# Fitting a nanobody to YoeB

Our target was YoeB, a putative bacterial mRNA interferase. The site combined a helical surface with a neighbouring strand and the loop at the N terminus.

Target sequence: MSYHLEFSDQTKIDIAFHKKAGDKAILKKLNSLLEELSEHPRTGTGQIEILKYYAEETFSRRINREHRLIYRIREETVQVLVLSAYGHY

Starting nanobody, numbered sequentially along the chain: QVQLQESGGGLVQAGGSLRLSCTTSGFTSSINAMSWFRQAPGEEREFVGRILVIVGLARYADSVKGRFTISRDNAKNTFYLQMNSLKTEDTAVYYCAASRGLSDYDYWGQGTQVTVSS

Folding the sequences together gives this model.
Amino acid sequence: MSYHLEFSDQTKIDIAFHKKAGDKAILKKLNSLLEELSEHPRTGTGQIEILKYYAEETFSRRINREHRLIYRIREETVQVLVLSAYGHY
Amino acid sequence: QVQLQESGGGLVQAGGSLRLSCTTSGFTSSINAMSWFRQAPGEEREFVGRILVIVGLARYADSVKGRFTISRDNAKNTFYLQMNSLKTEDTAVYYCAASRGLSDYDYWGQGTQVTVSS
């Protein structure tokens, strides 16, 4: 039932930035969102959006006013690829 | 294949402290979460806590909040469970479990006994 999370290099950089900045609220929200992605990647918190600009189906969830979690779902392999966790467009 | 081994269990007096270790080996680069569970004789296995590796933030069962802390040594493939203010109710075999997802417990250790005496 649980989706396997894969993190892009950009996501690792983004999360390391948030950890260095010491923003506990962002880290707590990230933890919660990642747990939701593992259990139910298409539903949950963060005002989920499907980003139509991308050729491949891509999702966004709100971390806070400034930052978004961007990800893709791979149903064939039961995986979620997390693409970034900083900024928004 | 990932292999896990717990260590650091033993006998300790109530009110005391003990630190358990969970050493990982094998193909560990895909591990996203490390969890601790415990099981007392005749009881169901109980979730103790989980750390999400990439964030470094842990959450805990209510029964151990404020007393137990999960941490990781980034230079080693080792996770710790620091247990403080131990109670006789904490007596159990403690298991670590590693996950490629966050709630799939793909790999388990063999357990380490913790006995808290009054």

Every structure and outcome here was computed, and none was tested experimentally.

At the outset, the nanobody's CDR2 lay mainly against the target's helices, CDR1 reached the strand, and CDR3 touched helix, strand and loop. Each new design was made from the best so far, which I'll call the working design, and compared with it.

## V55->Y

Let's begin in CDR2, where tyrosine replaced a valine resting against the target's L27. The design ranked far lower. No reliable binding pose emerged, perhaps because the ring was too bulky for this spot.

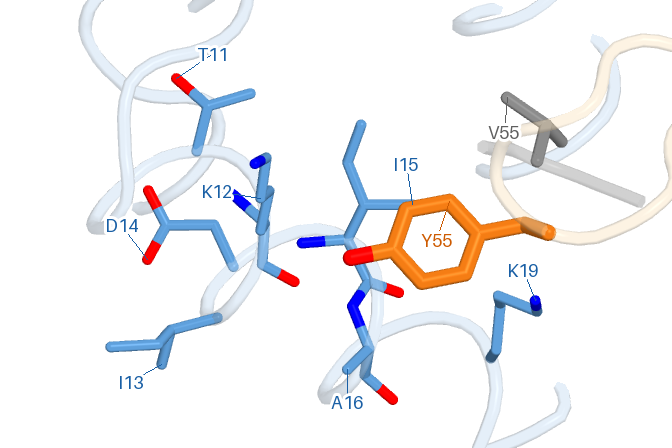
V55->Y overlaid on the earlier pose, with the old side chain gray, the new one orange and target residues, including K12, I15 and K19, blue. These views use one predicted model apiece and draw its polar contacts as dashes; a bond that most other predictions lack is treated as absent in the text.

## L52->R, R100->L and D104->R

Before these substitutions, L52 touched the target's N31 and L34, R100 its H4, and D104 its S2. The result was a far poorer predicted binder, with no dependable placement. Crowding a charge into position 52 may have hurt, but the effects could not be separated.

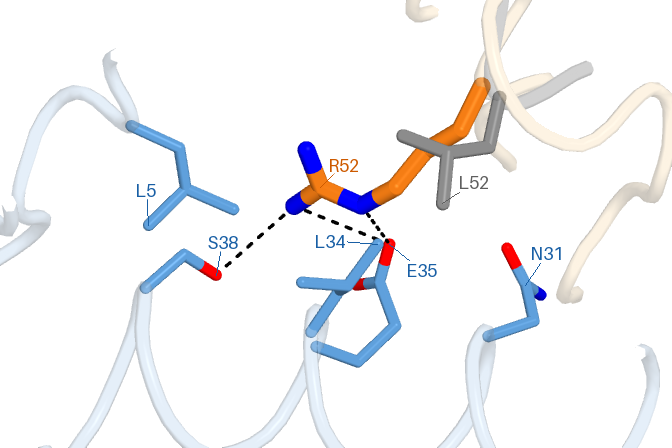
L52->R among target residues N31, L34 and E35.

## R100->V

In CDR3, R100 lay against the target's H4 and hydrogen-bonded to it through the backbone. With valine there, the nanobody was predicted to bind much worse. Its pose became uncertain; a short, branched side chain possibly could neither cover H4 nor maintain the loop's shape.

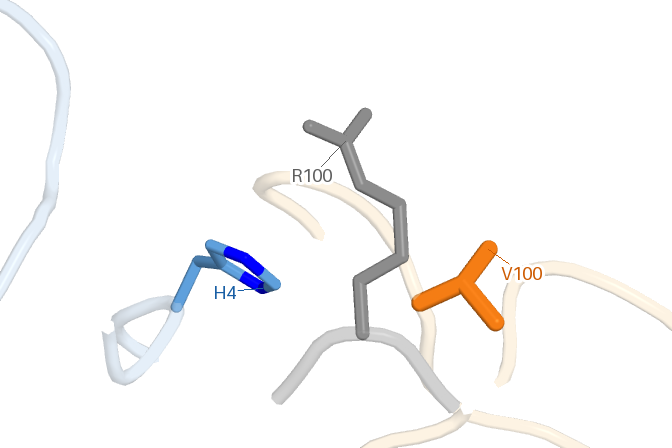
R100->V beside the target's H4.

## L52->I

Here the leucine touching the target's N31 and L34 became its isomer. The modelled interaction got much stronger, and this became the working design. I52 contacted the target's N31 and E35. The binder's L57 gained a backbone hydrogen bond to N31, while S103 lost its bond to the target's S2. Branching nearer the backbone may have seated CDR2 better against the helix.

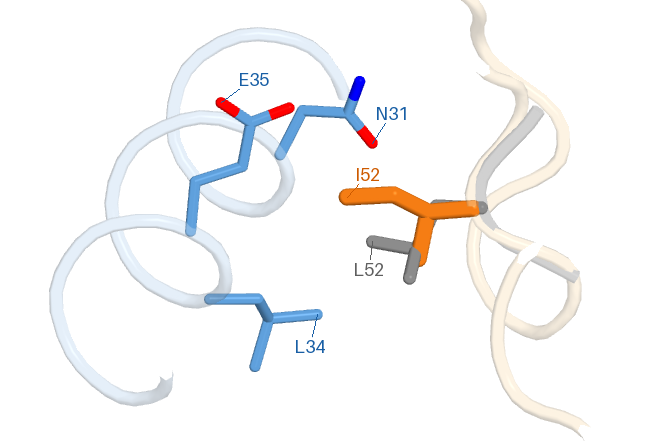
L52->I with target residues N31, L34 and E35.

## R100->P, G101->L and L102->Q

Three CDR3 neighbours changed together. R100 had held the target's H4, G101 had grazed its Y3, H4, L5 and S38, and L102 had nestled against its L5, L34, E35 and S38. This design ranked far lower. It had no convincing pose, and backbone strain, added bulk or lost hydrophobic contact could each have contributed.

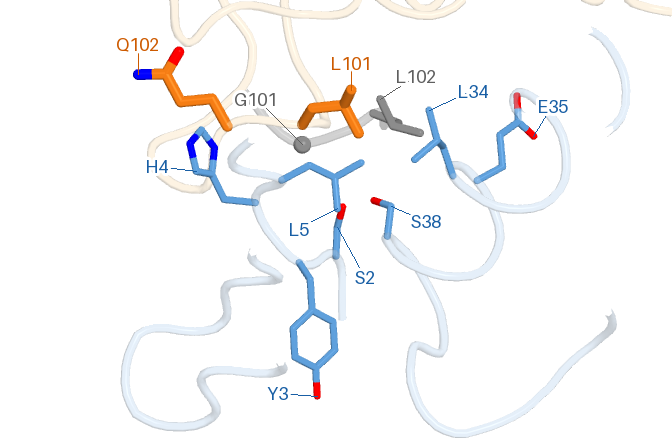
G101->L and L102->Q overlaid on the earlier pose, near the target's H4, L5, L34 and S38.

## G101->A

That lightly touching glycine now gained just a methyl group. Predicted binding was essentially unchanged, and the working design kept glycine. Alanine contacted the target's S2, Y3 and H4 and made a backbone hydrogen bond to S38. Notice that extra contacts did not guarantee a gain.

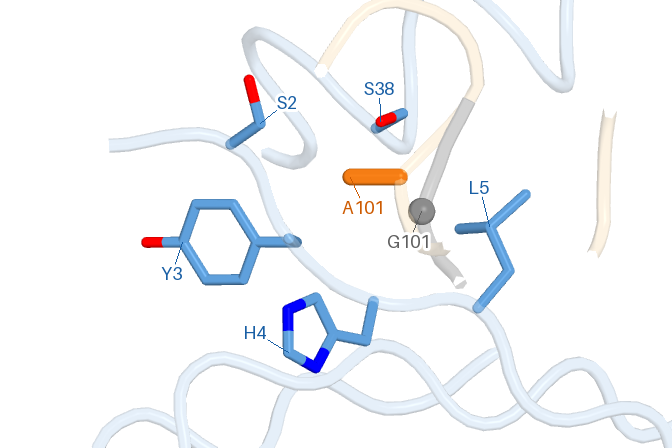
G101->A with target residues S2, Y3, H4 and S38.

## R50->Y

Back in CDR2, tyrosine replaced an arginine that formed a salt bridge with the target's E35. The modelled interaction became far weaker. No trustworthy pose remained, plausibly because a neutral ring could not replace the charge pairing.

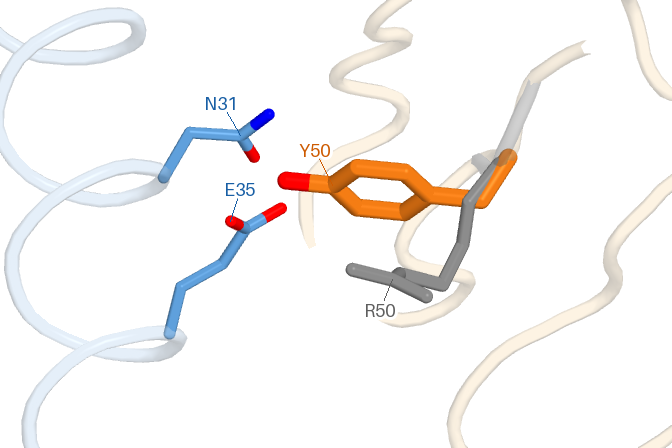
R50->Y overlaid on the earlier pose, near the target's N31 and E35.

## R50->E

What about giving that same partner of the target's E35 a negative charge? Glutamate made a much poorer predicted binder. The complex could not be placed reliably, consistent with lost attraction and perhaps repulsion between the acids.

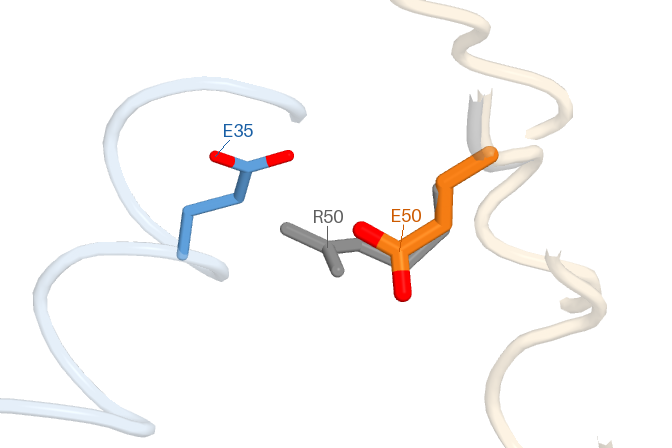
R50->E overlaid on the earlier pose, beside the target's E35.

## V55->L

V55, by now touching the target's L27 and N31, became leucine. The design ranked lower. Leucine reached the target's I15, L30, N31 and L34, and the binder's R100 gained a backbone-to-backbone hydrogen bond with the target's L5. However, the binder's L57 lost its bond to N31, suggesting that the larger side chain displaced CDR2.

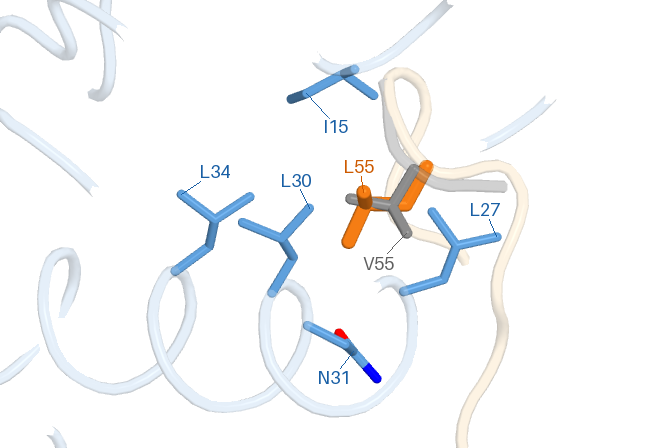
V55->L among target residues I15, L27, L30, N31 and L34.

## L102->Q

This time glutamine came alone, replacing the leucine set against the target's L5, L34, E35 and S38. The nanobody was predicted to bind far worse. This substitution was enough to leave the pose unresolved, probably because a polar amide suited the target's leucines poorly.

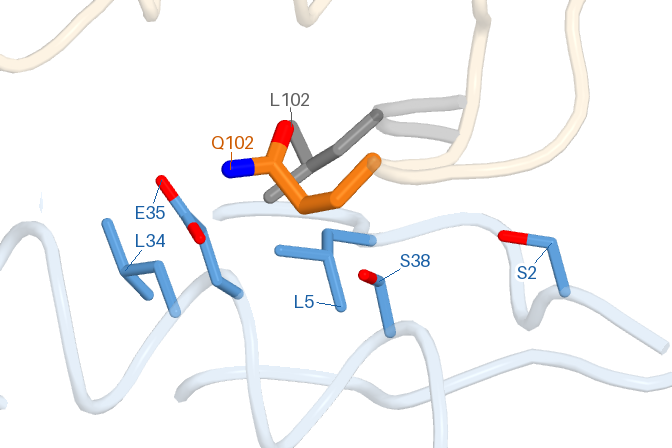
L102->Q with target residues L5, L34, E35 and S38.

## R50->Y, L57->I and R100->L

These substitutions replaced R50, paired with the target's E35; L57, contacting its L27, K28 and N31; and R100, lying on its H4. The combination ranked far lower and gave no credible pose. R50->Y had done as much alone, so we learned little about the other two.

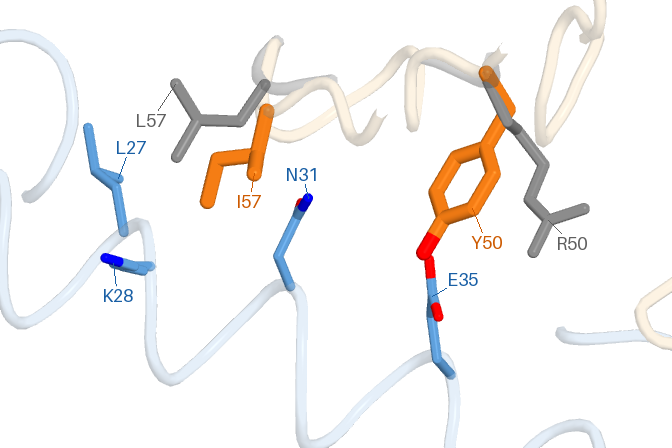
L57->I and R50->Y overlaid on the earlier pose, near the target's L27, K28, N31 and E35.

## N32->R, R50->K and V55->I

Beforehand, the binder's N32 hydrogen-bonded to the backbone of the target's L5, R50 paired with its E35, and V55 touched its L27 and N31. The modelled interaction weakened greatly. Two substitutions were chemically conservative, but without a reliable pose or separate tests, the cause stayed open.

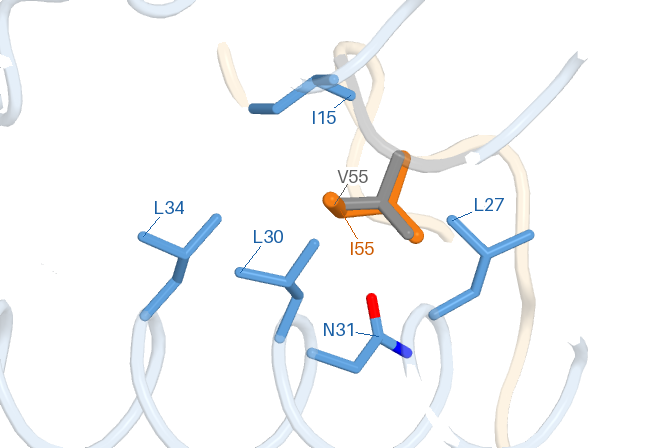
V55->I among target residues I15, L27, L30 and N31.

## L57->N

Asparagine replaced the leucine that covered the target's L27 and K28 and bonded through its backbone to N31. This was a far poorer predicted binder. Asparagine only brushed those residues, and the binder's V55 lost contact with N31, although its N32 picked up the target's F7. Leucine's hydrophobic surface had probably anchored this part of CDR2.

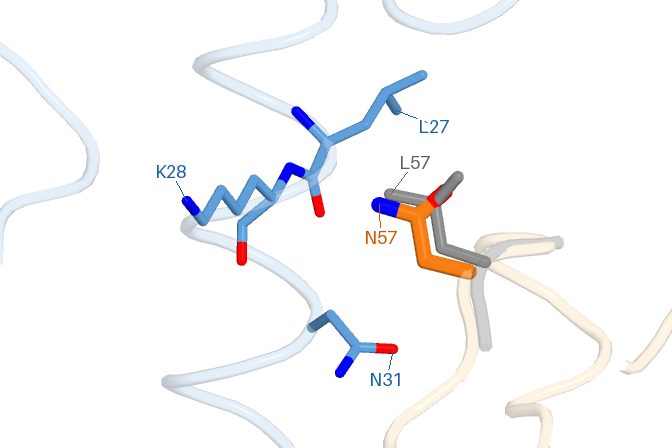
L57->N beside target residues L27, K28 and N31.

## I52->H, R100->Q and S103->N

Here I52 had contacted the target's N31 and E35, R100 had engaged its H4, and S103 had hydrogen-bonded to its E39. The design ranked far below the working design. No clear pose emerged; histidine may have fitted the helix badly, though any of the three could have been responsible.

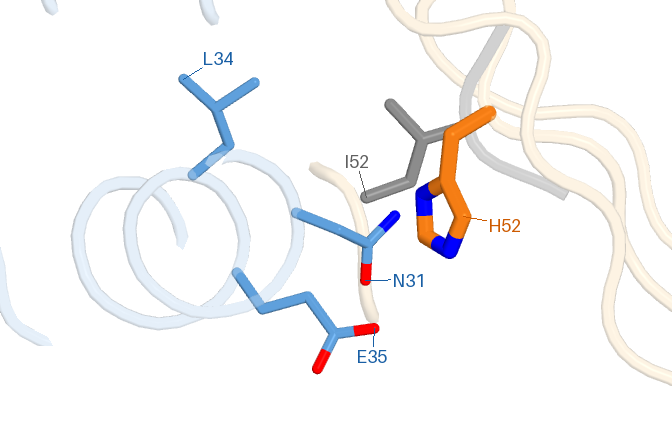
I52->H with target residues N31, L34 and E35.

## A58->P

Proline replaced a CDR2 alanine that scarcely reached the target's N31. The nanobody was predicted to bind better and became the working design. Proline made no lasting target contact, and packing was lost between the binder's V55 and the target's N31, and between the binder's R59 and the target's E35. The contacts did not explain the gain; a stiffer loop was one possibility.

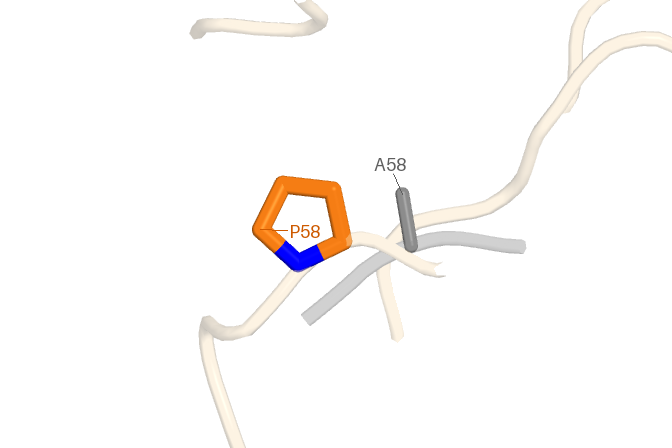
A58->P, with no target residue close enough to draw.

## N32->M, S103->K and D104->S

Going in, the binder's N32 hydrogen-bonded to the target's L5 backbone and S103 to its E39, while D104 skimmed its S2. The modelled interaction got stronger, and all three substitutions were carried forward.

M32 settled against the target's L5, L34 and S38. K103 lay along its E39 and made a backbone hydrogen bond to its S2, while S104 grazed S2 and H4. The binder's I52 and R59 gained packing against E35, and R59 hydrogen-bonded to the target's S32. Meanwhile, the binder gave up R50's salt bridge, R100's bond to H4 and L102's contact with L5. Added hydrophobic contact and a more positive CDR3 near E39 may both have helped, but neither was isolated.

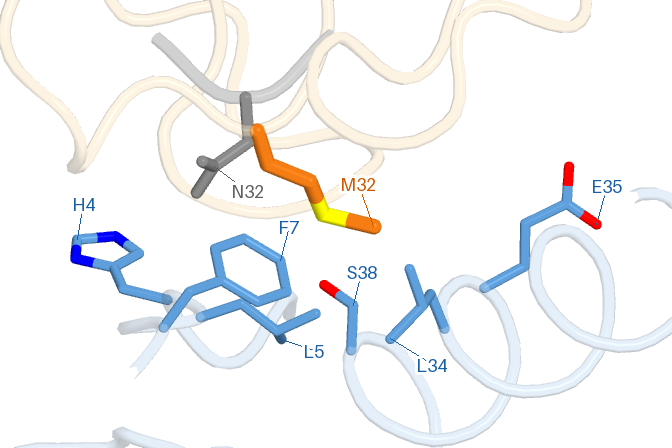
N32->M among target residues L5, F7, L34 and S38.

## M32->Y

Tyrosine then replaced the methionine touching the target's L5, L34 and S38. The design ranked far lower. The ring contacted the target's L5 and F7 instead, and the binder lost I52's packing against E35, R59's bond to S32 and R100's backbone bond with L5. A rigid ring apparently could not span strand and helix as flexible methionine had.

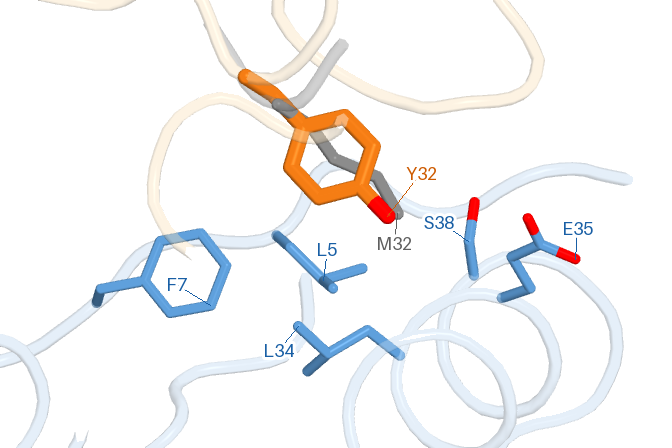
M32->Y with target residues L5, F7, L34 and S38.

## What this target wanted

The best design carried N32->M, L52->I, A58->P, S103->K and D104->S. It ranked far higher than the start, with a confidently predicted interface.

Final sequence: QVQLQESGGGLVQAGGSLRLSCTTSGFTSSIMAMSWFRQAPGEEREFVGRIIVIVGLPRYADSVKGRFTISRDNAKNTFYLQMNSLKTEDTAVYYCAASRGLKSYDYWGQGTQVTVSS

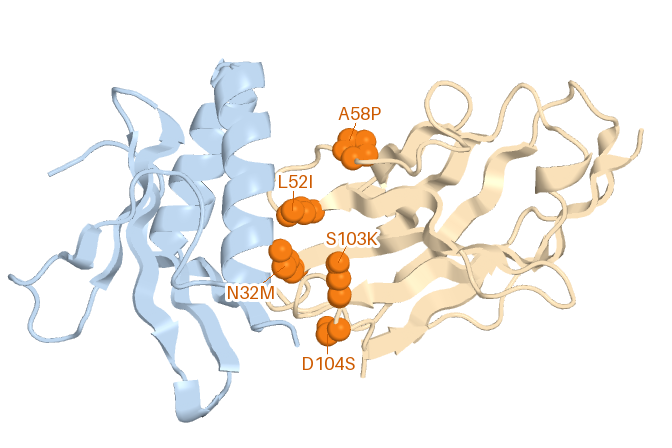
The final complex, with the target pale blue, the binder pale orange and side chains that differ from the start as orange spheres.

So what should you take away? Along the target's helices, the predictions favored aliphatic CDR2 side chains of particular shapes: isoleucine at 52, a small valine at 55 and leucine at 57, with I54 reaching the target's F7, K12 and I15. They also favored proline at 58, just off the interface.

Near the target's E35, they favored keeping the binder's arginines. R59 supplied the final salt bridge, and although R50's bridge had gone by then, every earlier design replacing R50 ranked far lower.

Between strand and helix, they favored hydrophobic L102, R100 against the target's H4, and flexible M32 in company with K103 and S104. They argued against tyrosine at binder positions 32, 50 and 55, an acid at 50, valine at 100, and polar amides in place of the leucines at 57 and 102.